# Tuning an antibody Fv against the bacterial XisI protein

The target is the XisI protein: MEGMNYPELVKTVLARHTEYHASKGTEKELIFDCERNSYLVVHVGWENNERAYGTIIHVDIRDGKIWIQRDFTEEGVASELVDLGVPKTDIVLGFKPPYMRQFTDFASV

The starting binder is an antibody Fv: VH: QVQLVQSGAEVKKPGASVKVSCKAFGYTFTDSVMHWVRQAPGQGLEWVGWIIPEDGDTRYAQKFQGRVTMTRDTSISTAYMELSRLRSDDTAVYYCARGNSGKLRALDSWGQGTMVTVSS VL: DIQMTQSPSSVSASVGDRVTIACQASQYILLLLNWYQQRPGKAPQLLIYAAAALQSGVPSRFSGSGSGTDFTLTINSLQPEDFATYYCQQSYSSPLTFGGGTKLEIK

Backbone model:
């Protein structure tokens, strides 16, 4: 059986996070670099005369695995991917130091 | 287990209003978006709108804009849909449905439906 | 608005048959496509979300495929309880929209 299309799945999960929970004066931008397999959600705008800017989600696809480099969501990108059928062994919590990854059910590399 | 329980059937005259309730059980009411979907007899499904229970923000389909109001009472985990200036073509079963954020907001639980009949 | 075109509008099949139902979106919706089953006189029930993910408790004879604009629901080895109407629905953007439905009739 063919495996899931990880780029489409990652893009789908990230697109969900650009919906209606943005604060007034801000937006969430999708940045998909399909050539390098890097996928981002960036918070951009102004709140009370302060710059609202930062990466909320950063996912890379490397060597057939999904690397979650940053995830500031409450739902958790890893959990969403597992619920959609991605094996935990194909997900790396890149935001954890390498030695800490062995204490999870996810892949270390 | 998730359950949505709706108010009972309504019979209304043209020009009246109806308010349907949907009480949620088995999950944190403020964590999910509540949708309303209707189905006229023998017809397909038609989205009416959604409400975000946490802050009360709403979005309505254009054809209902100005006639529909969605509200909620978070203290009793209940969503409401009010449709005004009723016409005979508003006769339908009205469903509430939970958009589950963990399933990309798929409508994973539905109320039993509320039949609203508009007749002279 | 994203229009969802569903085909066929009805199909007659025998128990044990394989049935496929097509759904096409008027623009790219990634994998944000859901399938619902509605038995006569009942509320719809979620079958498949994210194009291919099975809802809990749904038999494995149901499967979904596709991405972007073209999607398919497949029922392998049709059972008598599968007599129902099936709807696709996009959750990519508001307003959420449904296909016109496919009524599955058992011969």
């Amino acid at each position: 059986m063919e495996g899931m299309n990880y780029p489409e799945l990652v893009k789908t999960v990230l697109a969900r996070h650009t919906e209606y929970h943005a604060s007034k004066g801000t937006e969430k931008e999708l940045i998909f670099d399909c050539e390098r397999n890097s996928y981002l959600v960036v918070h951009v705008g102004w709140e009370n005369n302060e710059r609202a800017y930062g990466t909320i989600i950063h996912v890379d696809i490397r060597d057939g695995k999904i690397w979650i480099q940053r995830d500031f969501t409450e739902e958790g990108v890893a959990s969403e991917l597992v619920d959609l059928g991605v094996p935990k062994t194909d997900i790396v919590l890149g935001f954890k130091p390498p030695y800490m990854r062995q204490f999870t059910d996810f892949a270390s590399v | 287990q998730v359950q949505l329980v709706q108010s009972g059937a309504e019979v209304k005259k043209p020009g009246a209003s109806v308010k349907v309730s949907c009480k949620a059980f088995g999950y944190t009411f403020t964590d999910s978006v509540m949708h309303w979907v209707r189905q006229a007899p023998g017809q397909g499904l038609e989205w009416v709108g959604w409400i975000i229970p946490e802050d009360g923000d709403t979005r309505y389909a254009q054809k209902f804009q100005g006639r529909v109001t969605m509200t909620r009472d978070t203290s009793i985990s209940t969503a409401y849909m009010e449709l005004s200036r009723l016409r005979s073509d508003d006769t339908a079963v009205y469903y509430c449905a939970r958009g589950n954020s963990g399933k990309l907001r798929a409508l994973d639980s539905w109320g039993q439906g509320t039949m609203v009949t508009v007749s002279s | 608005d994203i229009q969802m075109t569903q085909s066929p509008s009805s199909v007659s099949a025998s128990v044990g048959d394989r049935v496929t139902i097509a759904c096409q979106a008027s623009q790219y919706i990634l994998l944000l496509l859901n399938w619902y089953q509605q038995r006569p006189g009942k509320a719809p029930q979620l079958l498949i979300y994210a194009a291919a993910a099975l809802q809990s408790g749904v038999p494995s004879r149901f499967s979904g495929s596709g991405s972007g604009t073209d999607f398919t629901l497949t029922i392998n080895s049709l059972q008598p309880e599968d007599f129902a109407t099936y709807y696709c629905q996009q959750s990519y953007s508001s307003p959420l929209t449904f296909g016109g439905g496919t009524k599955l009739e058992i011969k």

The prefixes H: and L: mark the binder's heavy and light chains, and target residues have no prefix. Numbering runs sequentially along each chain. All structures and outcomes here come from comparing computed models, and none is measured.

The site is largely helical. At the start, the heavy chain meets R16, E19, Y20 and H21, while the light chain covers E8, L9, K11 and T12 and reaches D83. Both chains touch L84. Each step alters the working design, the best variant so far, and is compared with it.

## 1. H:S101D and L:L31H

The backbone of H:S101, in CDR-H3, hydrogen-bonds to R16. L:L31, in CDR-L1, rests against E8, L9 and T12, and its backbone bonds to T12. If we introduce H:S101D and L:L31H, we see much looser predicted binding. No reliable pose emerges, and the two effects cannot be separated.

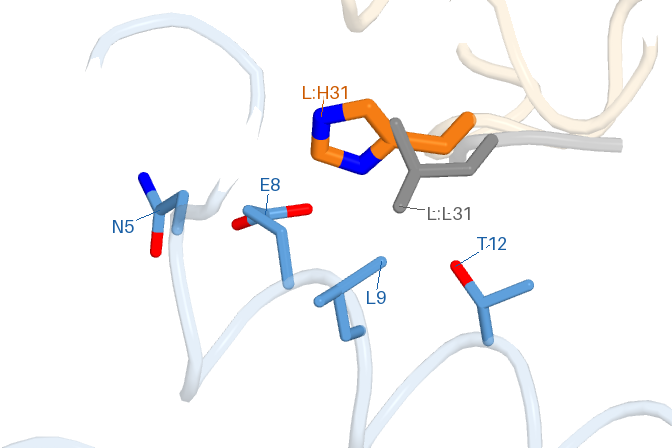
L:L31H is shown with N5, E8, L9 and T12, with the old side chain gray, the new one orange and target residues blue. Only one of the repeated predictions is pictured each time, with dashes for its possible hydrogen bonds; the text goes by what most predictions agree on, which may be fewer bonds.

## 2. H:L104I and L:S91G

H:L104, in CDR-H3, lies against R16 and L84, while L:S91, in CDR-L3, grazes E19. Under H:L104I and L:S91G, predicted affinity drops sharply. The binder's placement becomes uncertain. Isoleucine's branching near the backbone may fit poorly, or glycine may loosen its loop.

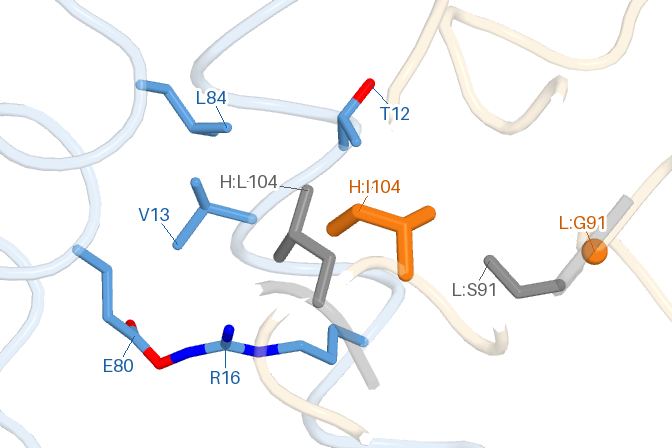
H:L104I and L:S91G are shown with T12, V13, R16, E80 and L84.

## 3. H:V33M and L:A50K

H:V33, in CDR-H1, contacts Y20, and L:A50, in CDR-L2, just reaches L84. Applied together, H:V33M and L:A50K are predicted to be highly detrimental. Both side chains grow, so crowding is plausible, but there is no dependable pose to confirm it.

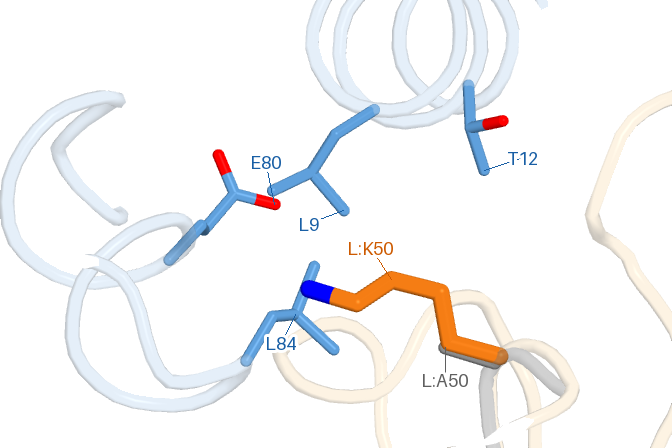
L:A50K is overlaid on the earlier design's pose, beside L9, T12, E80 and L84.

## 4. L:L30D

L:L30, in CDR-L1, leans on K11 and T12. The L:L30D mutant is computed to be strongly affinity-reducing. Its contacts cannot be assigned. Although aspartate might pair with K11, the result suggests that covering the nonpolar parts of K11 and T12 matters more.

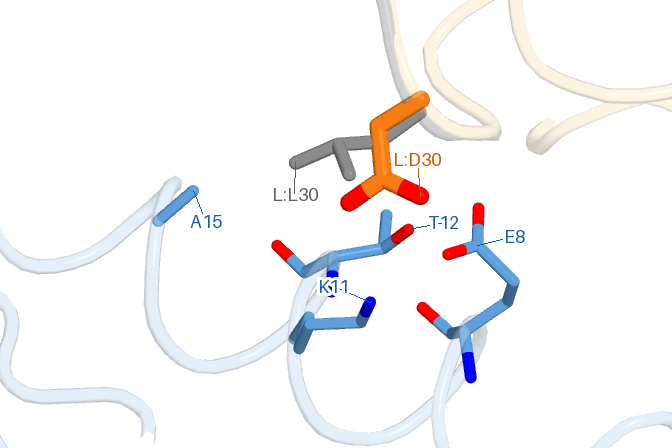
L:L30D is overlaid on the earlier design's pose, beside E8, K11, T12 and A15.

## 5. H:L104H

Here histidine replaces the leucine that touches R16 and L84. If we introduce H:L104H, modelled binding is much looser. The complex has no trustworthy pose, but a flat, polar ring is probably a poor substitute for leucine against L84.

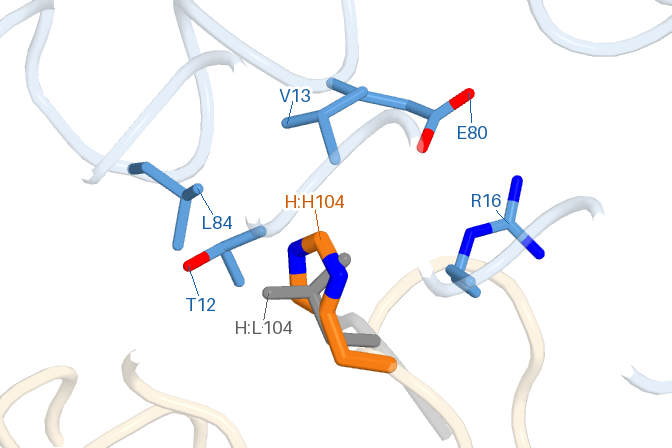
H:L104H is shown with T12, V13, R16, E80 and L84.

## 6. H:W50M and L:Y49K

H:W50, in CDR-H2, sits against Y20. The framework residue L:Y49 contacts L84 and hydrogen-bonds to the D83 backbone. Under H:W50M and L:Y49K, predicted affinity goes down. The new contacts are unclear, and losing either aromatic ring could be responsible.

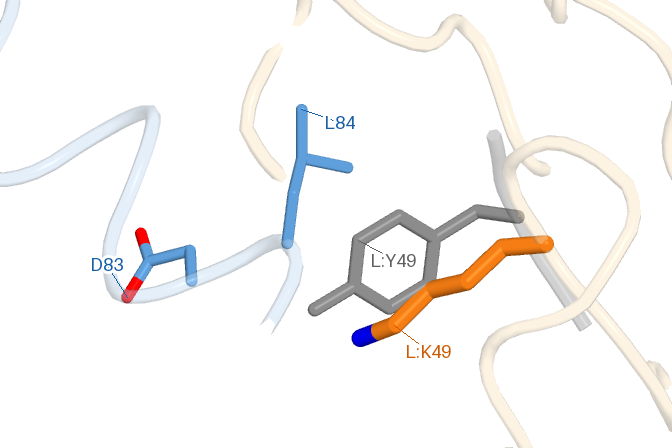
L:Y49K is shown with D83 and L84.

## 7. H:S101E

Glutamate replaces the serine whose backbone bonds to R16. Applied to this binder, H:S101E is predicted to be detrimental. No pose is firm enough to interpret. An acid near R16 looks attractive, but the target's own acids, such as E75, may repel it.

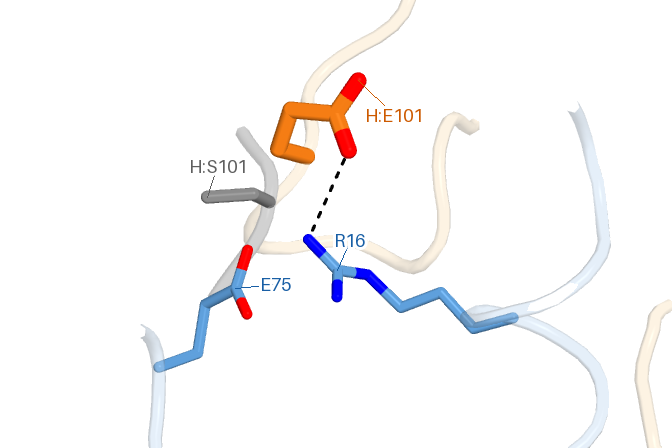
H:S101E is shown with R16 and E75.

## 8. H:L104N

Asparagine puts a polar amide where leucine meets R16 and L84. The prediction classes H:L104N as strongly affinity-reducing, and leaves the pose unresolved. Taken with histidine and, less cleanly, isoleucine, this suggests that the position needs both leucine's nonpolar character and its shape.

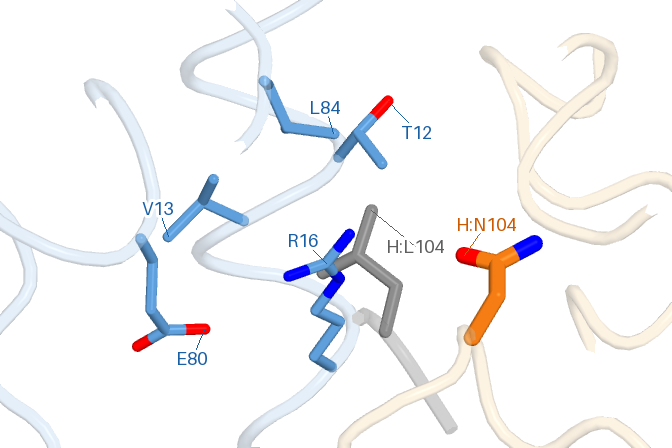
H:L104N is shown with T12, V13, R16, E80 and L84.

## 9. L:L31I

The leucine lying across E8, L9 and T12 becomes its isomer. If we introduce L:L31I, we see far looser predicted binding, with no well-defined pose. Size and hydrophobicity hardly change, so shape is the likely issue, as it may also be for histidine in step 1. The working design is still the starting sequence.

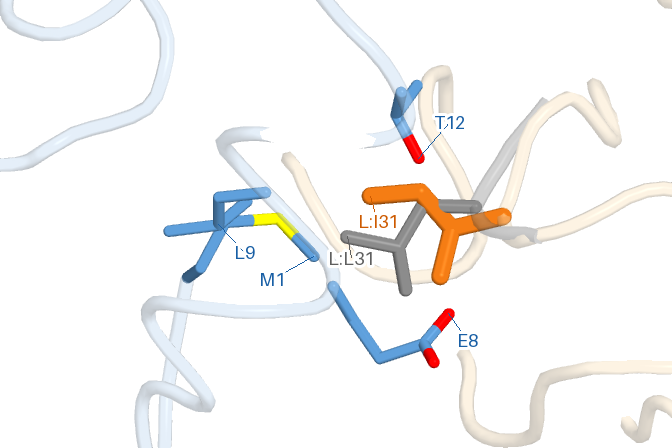
L:L31I is shown with M1, E8, L9 and T12.

## 10. H:S101K and H:R105G

In CDR-H3, H:S101 bonds to R16 through its backbone. H:R105 contacts Y20 and forms a salt bridge with E19, while sitting close to the like charge of R16. Under H:S101K and H:R105G, predicted affinity goes up, and both enter the working design.

H:K101 only brushes E75 and E80, and H:G105 grazes R16. However, R16 gains hydrogen bonds to the backbones of H:L104 and L:S91, along with packing against L:L32. Removing the binder's arginine may relieve repulsion and let R16 settle in, while lysine may suit the nearby acids. Neither substitution is tested alone.

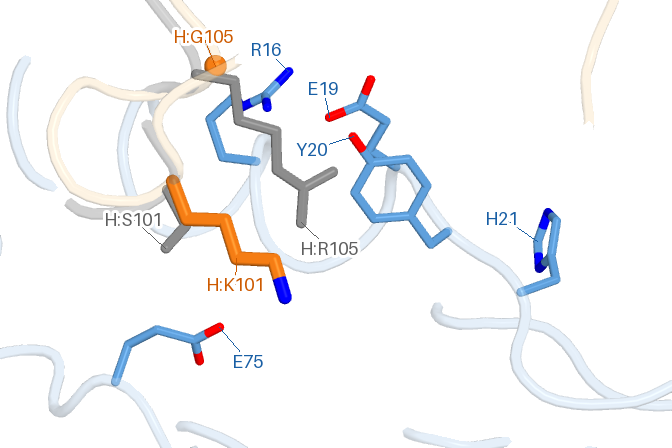
H:R105G and H:S101K are shown with R16, E19, Y20, H21 and E75.

## 11. H:G102D and L:L32V

H:G102, in CDR-H3, lightly touches D83, and L:L32, in CDR-L1, presses against T12 and R16. Together, H:G102D and L:L32V are predicted to be highly detrimental. With no reliable pose, we can only infer that aspartate may repel D83, or that valine may be too short to keep leucine's contacts.

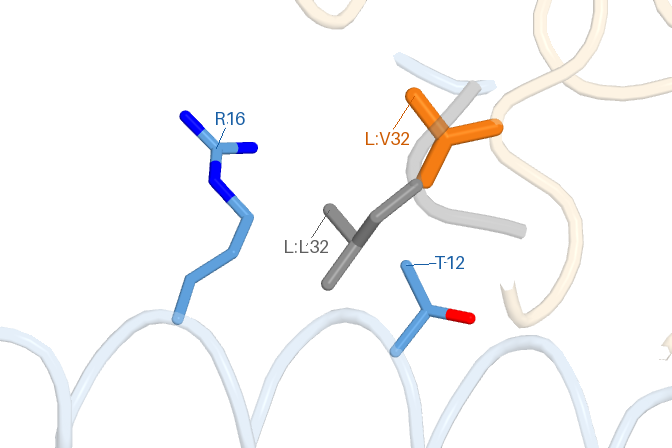
L:L32V is shown with T12 and R16.

## 12. L:A53K

L:A53, in CDR-L2, has no consistent contact with the target. The L:A53K mutant is computed to be affinity-enhancing and becomes the working design.

The lysine hydrogen-bonds to the D83 backbone and lies against L84. Elsewhere, H:W50 and L:S94 gain hydrogen bonds to E19. Lysine probably suits this spot because its long hydrocarbon stem can meet L84 while its amine reaches a backbone carbonyl.

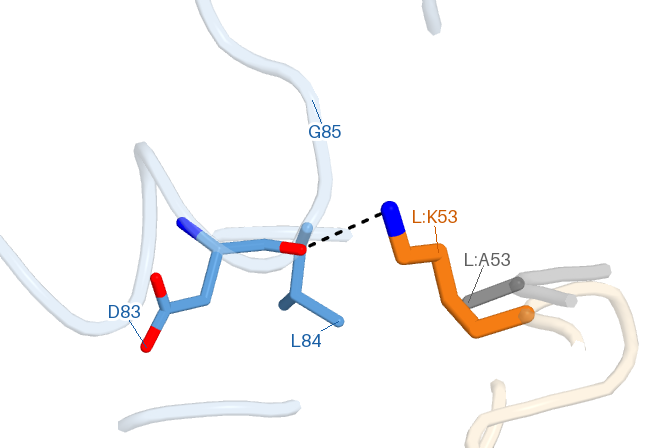
L:A53K is shown with D83, L84 and G85.

## 13. H:G102R

Arginine replaces the glycine at the edge of D83. If we introduce H:G102R, we see tighter predicted binding, and the substitution is carried forward. H:R102 forms a salt bridge with D83. Charge complementarity is the likely reason, which also fits the loss in step 11, where this position holds an acid.

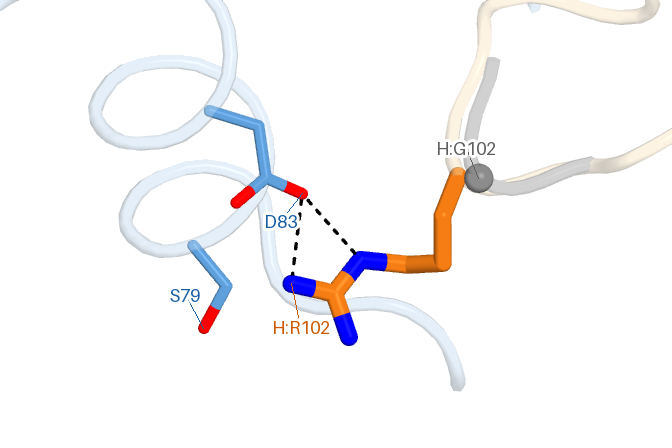
H:G102R is shown with S79 and D83.

## 14. L:K53V and L:S94N

L:K53 engages the D83 backbone and L84, while L:S94, in CDR-L3, hydrogen-bonds to E19. Under L:K53V and L:S94N, predicted affinity goes down.

Valine only skims D83 and L84, and asparagine makes no lasting contact. The bond from H:W50 to E19 also disappears, as does the packing of H:K101 on E75 and L:Y28 on E8. Each substitution removes a hydrogen bond, so either may contribute.

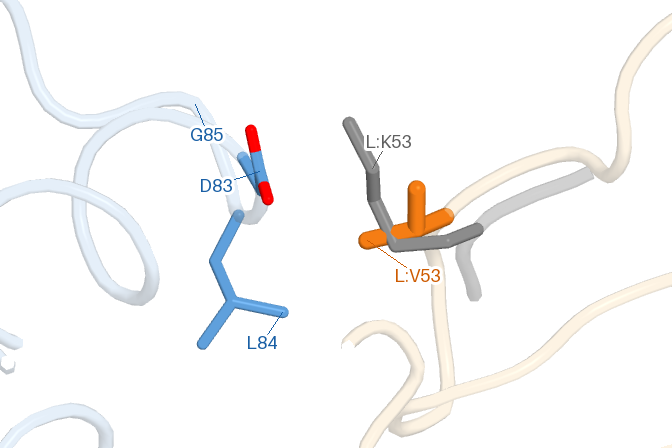
L:K53V is shown with D83, L84 and G85.

## 15. H:D57E and L:A52S

H:D57, in CDR-H2, forms a salt bridge with K24, while L:A52, in CDR-L2, has no regular partner on the target. Applied to this binder, H:D57E and L:A52S are predicted to be roughly neutral, and the working design stays as it is.

Glutamate gives up the bridge and brushes Y20 and H21, while serine remains disengaged. The bridge may be worth little, as is common for charge pairs exposed to water.

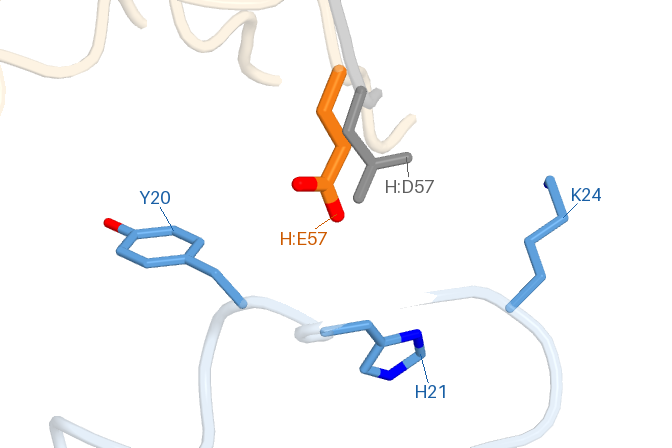
H:D57E is shown with Y20, H21 and K24.

## 16. H:G105K

Lysine replaces the CDR-H3 glycine that grazes R16. The prediction classes H:G105K as strongly affinity-reducing.

The lysine contacts R16 and Y20, but H:W50 loses its bond to E19, L:K53 its bond to D83, and L:Y28 its packing on E8. A long, positive side chain probably crowds or repels R16, as the original arginine may also do.

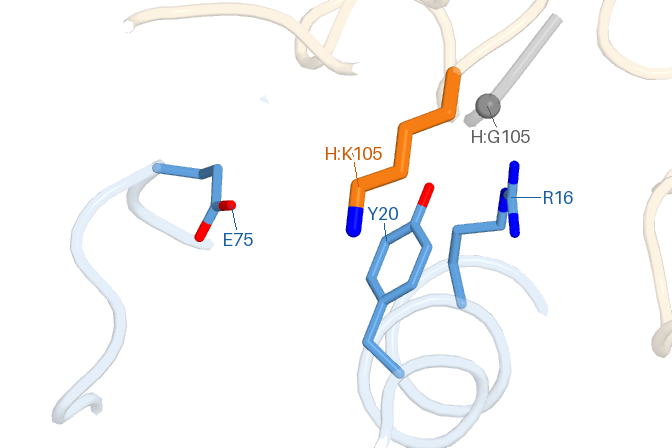
H:G105K is shown with R16, Y20 and E75.

## What this target wants from a binder

The best design overall comes from step 13. It carries H:S101K, H:G102R, H:R105G and L:A53K, and its predicted binding is far better than that of the start.

Its sequence is: VH: QVQLVQSGAEVKKPGASVKVSCKAFGYTFTDSVMHWVRQAPGQGLEWVGWIIPEDGDTRYAQKFQGRVTMTRDTSISTAYMELSRLRSDDTAVYYCARGNKRKLGALDSWGQGTMVTVSS VL: DIQMTQSPSSVSASVGDRVTIACQASQYILLLLNWYQQRPGKAPQLLIYAAAKLQSGVPSRFSGSGSGTDFTLTINSLQPEDFATYYCQQSYSSPLTFGGGTKLEIK

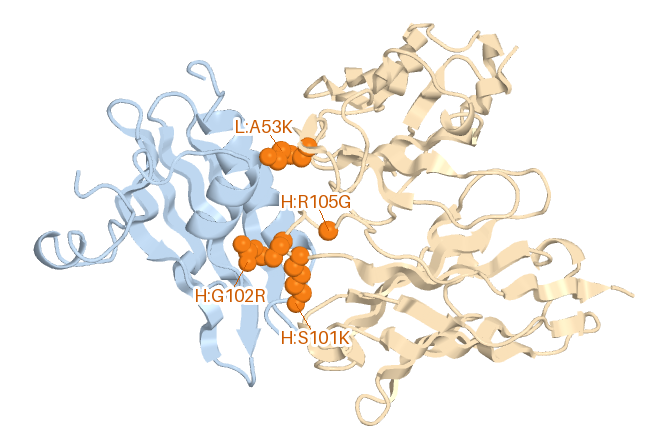
The whole final complex is shown with the target pale blue, the binder pale orange and the side chains that differ from the start as orange spheres.

The predictions favor a core of leucines. H:L104 meets V13, R16 and L84, while L:L30, L:L31 and L:L32 cover the helix around T12. Polar replacements fare badly at H:104 and L:30, as does even isoleucine at L:31. Support for keeping L:L32, L:Y49, and H:V33 and H:W50 against Y20 is less direct, since these change only in pairs.

Around that core, the models favor positive side chains facing the acidic stretch from E75 to D83: arginine at H:102, lysine at L:53 and, less certainly, lysine at H:101. They also favor glycine at H:105, which appears to leave R16 room to bond to the binder's backbone, while H:W50 and L:S94 supply hydrogen bonds to E19. They argue against an acid at H:101 and probably H:102, against a long positive side chain at H:105, and against treating the core leucines as interchangeable with similar residues.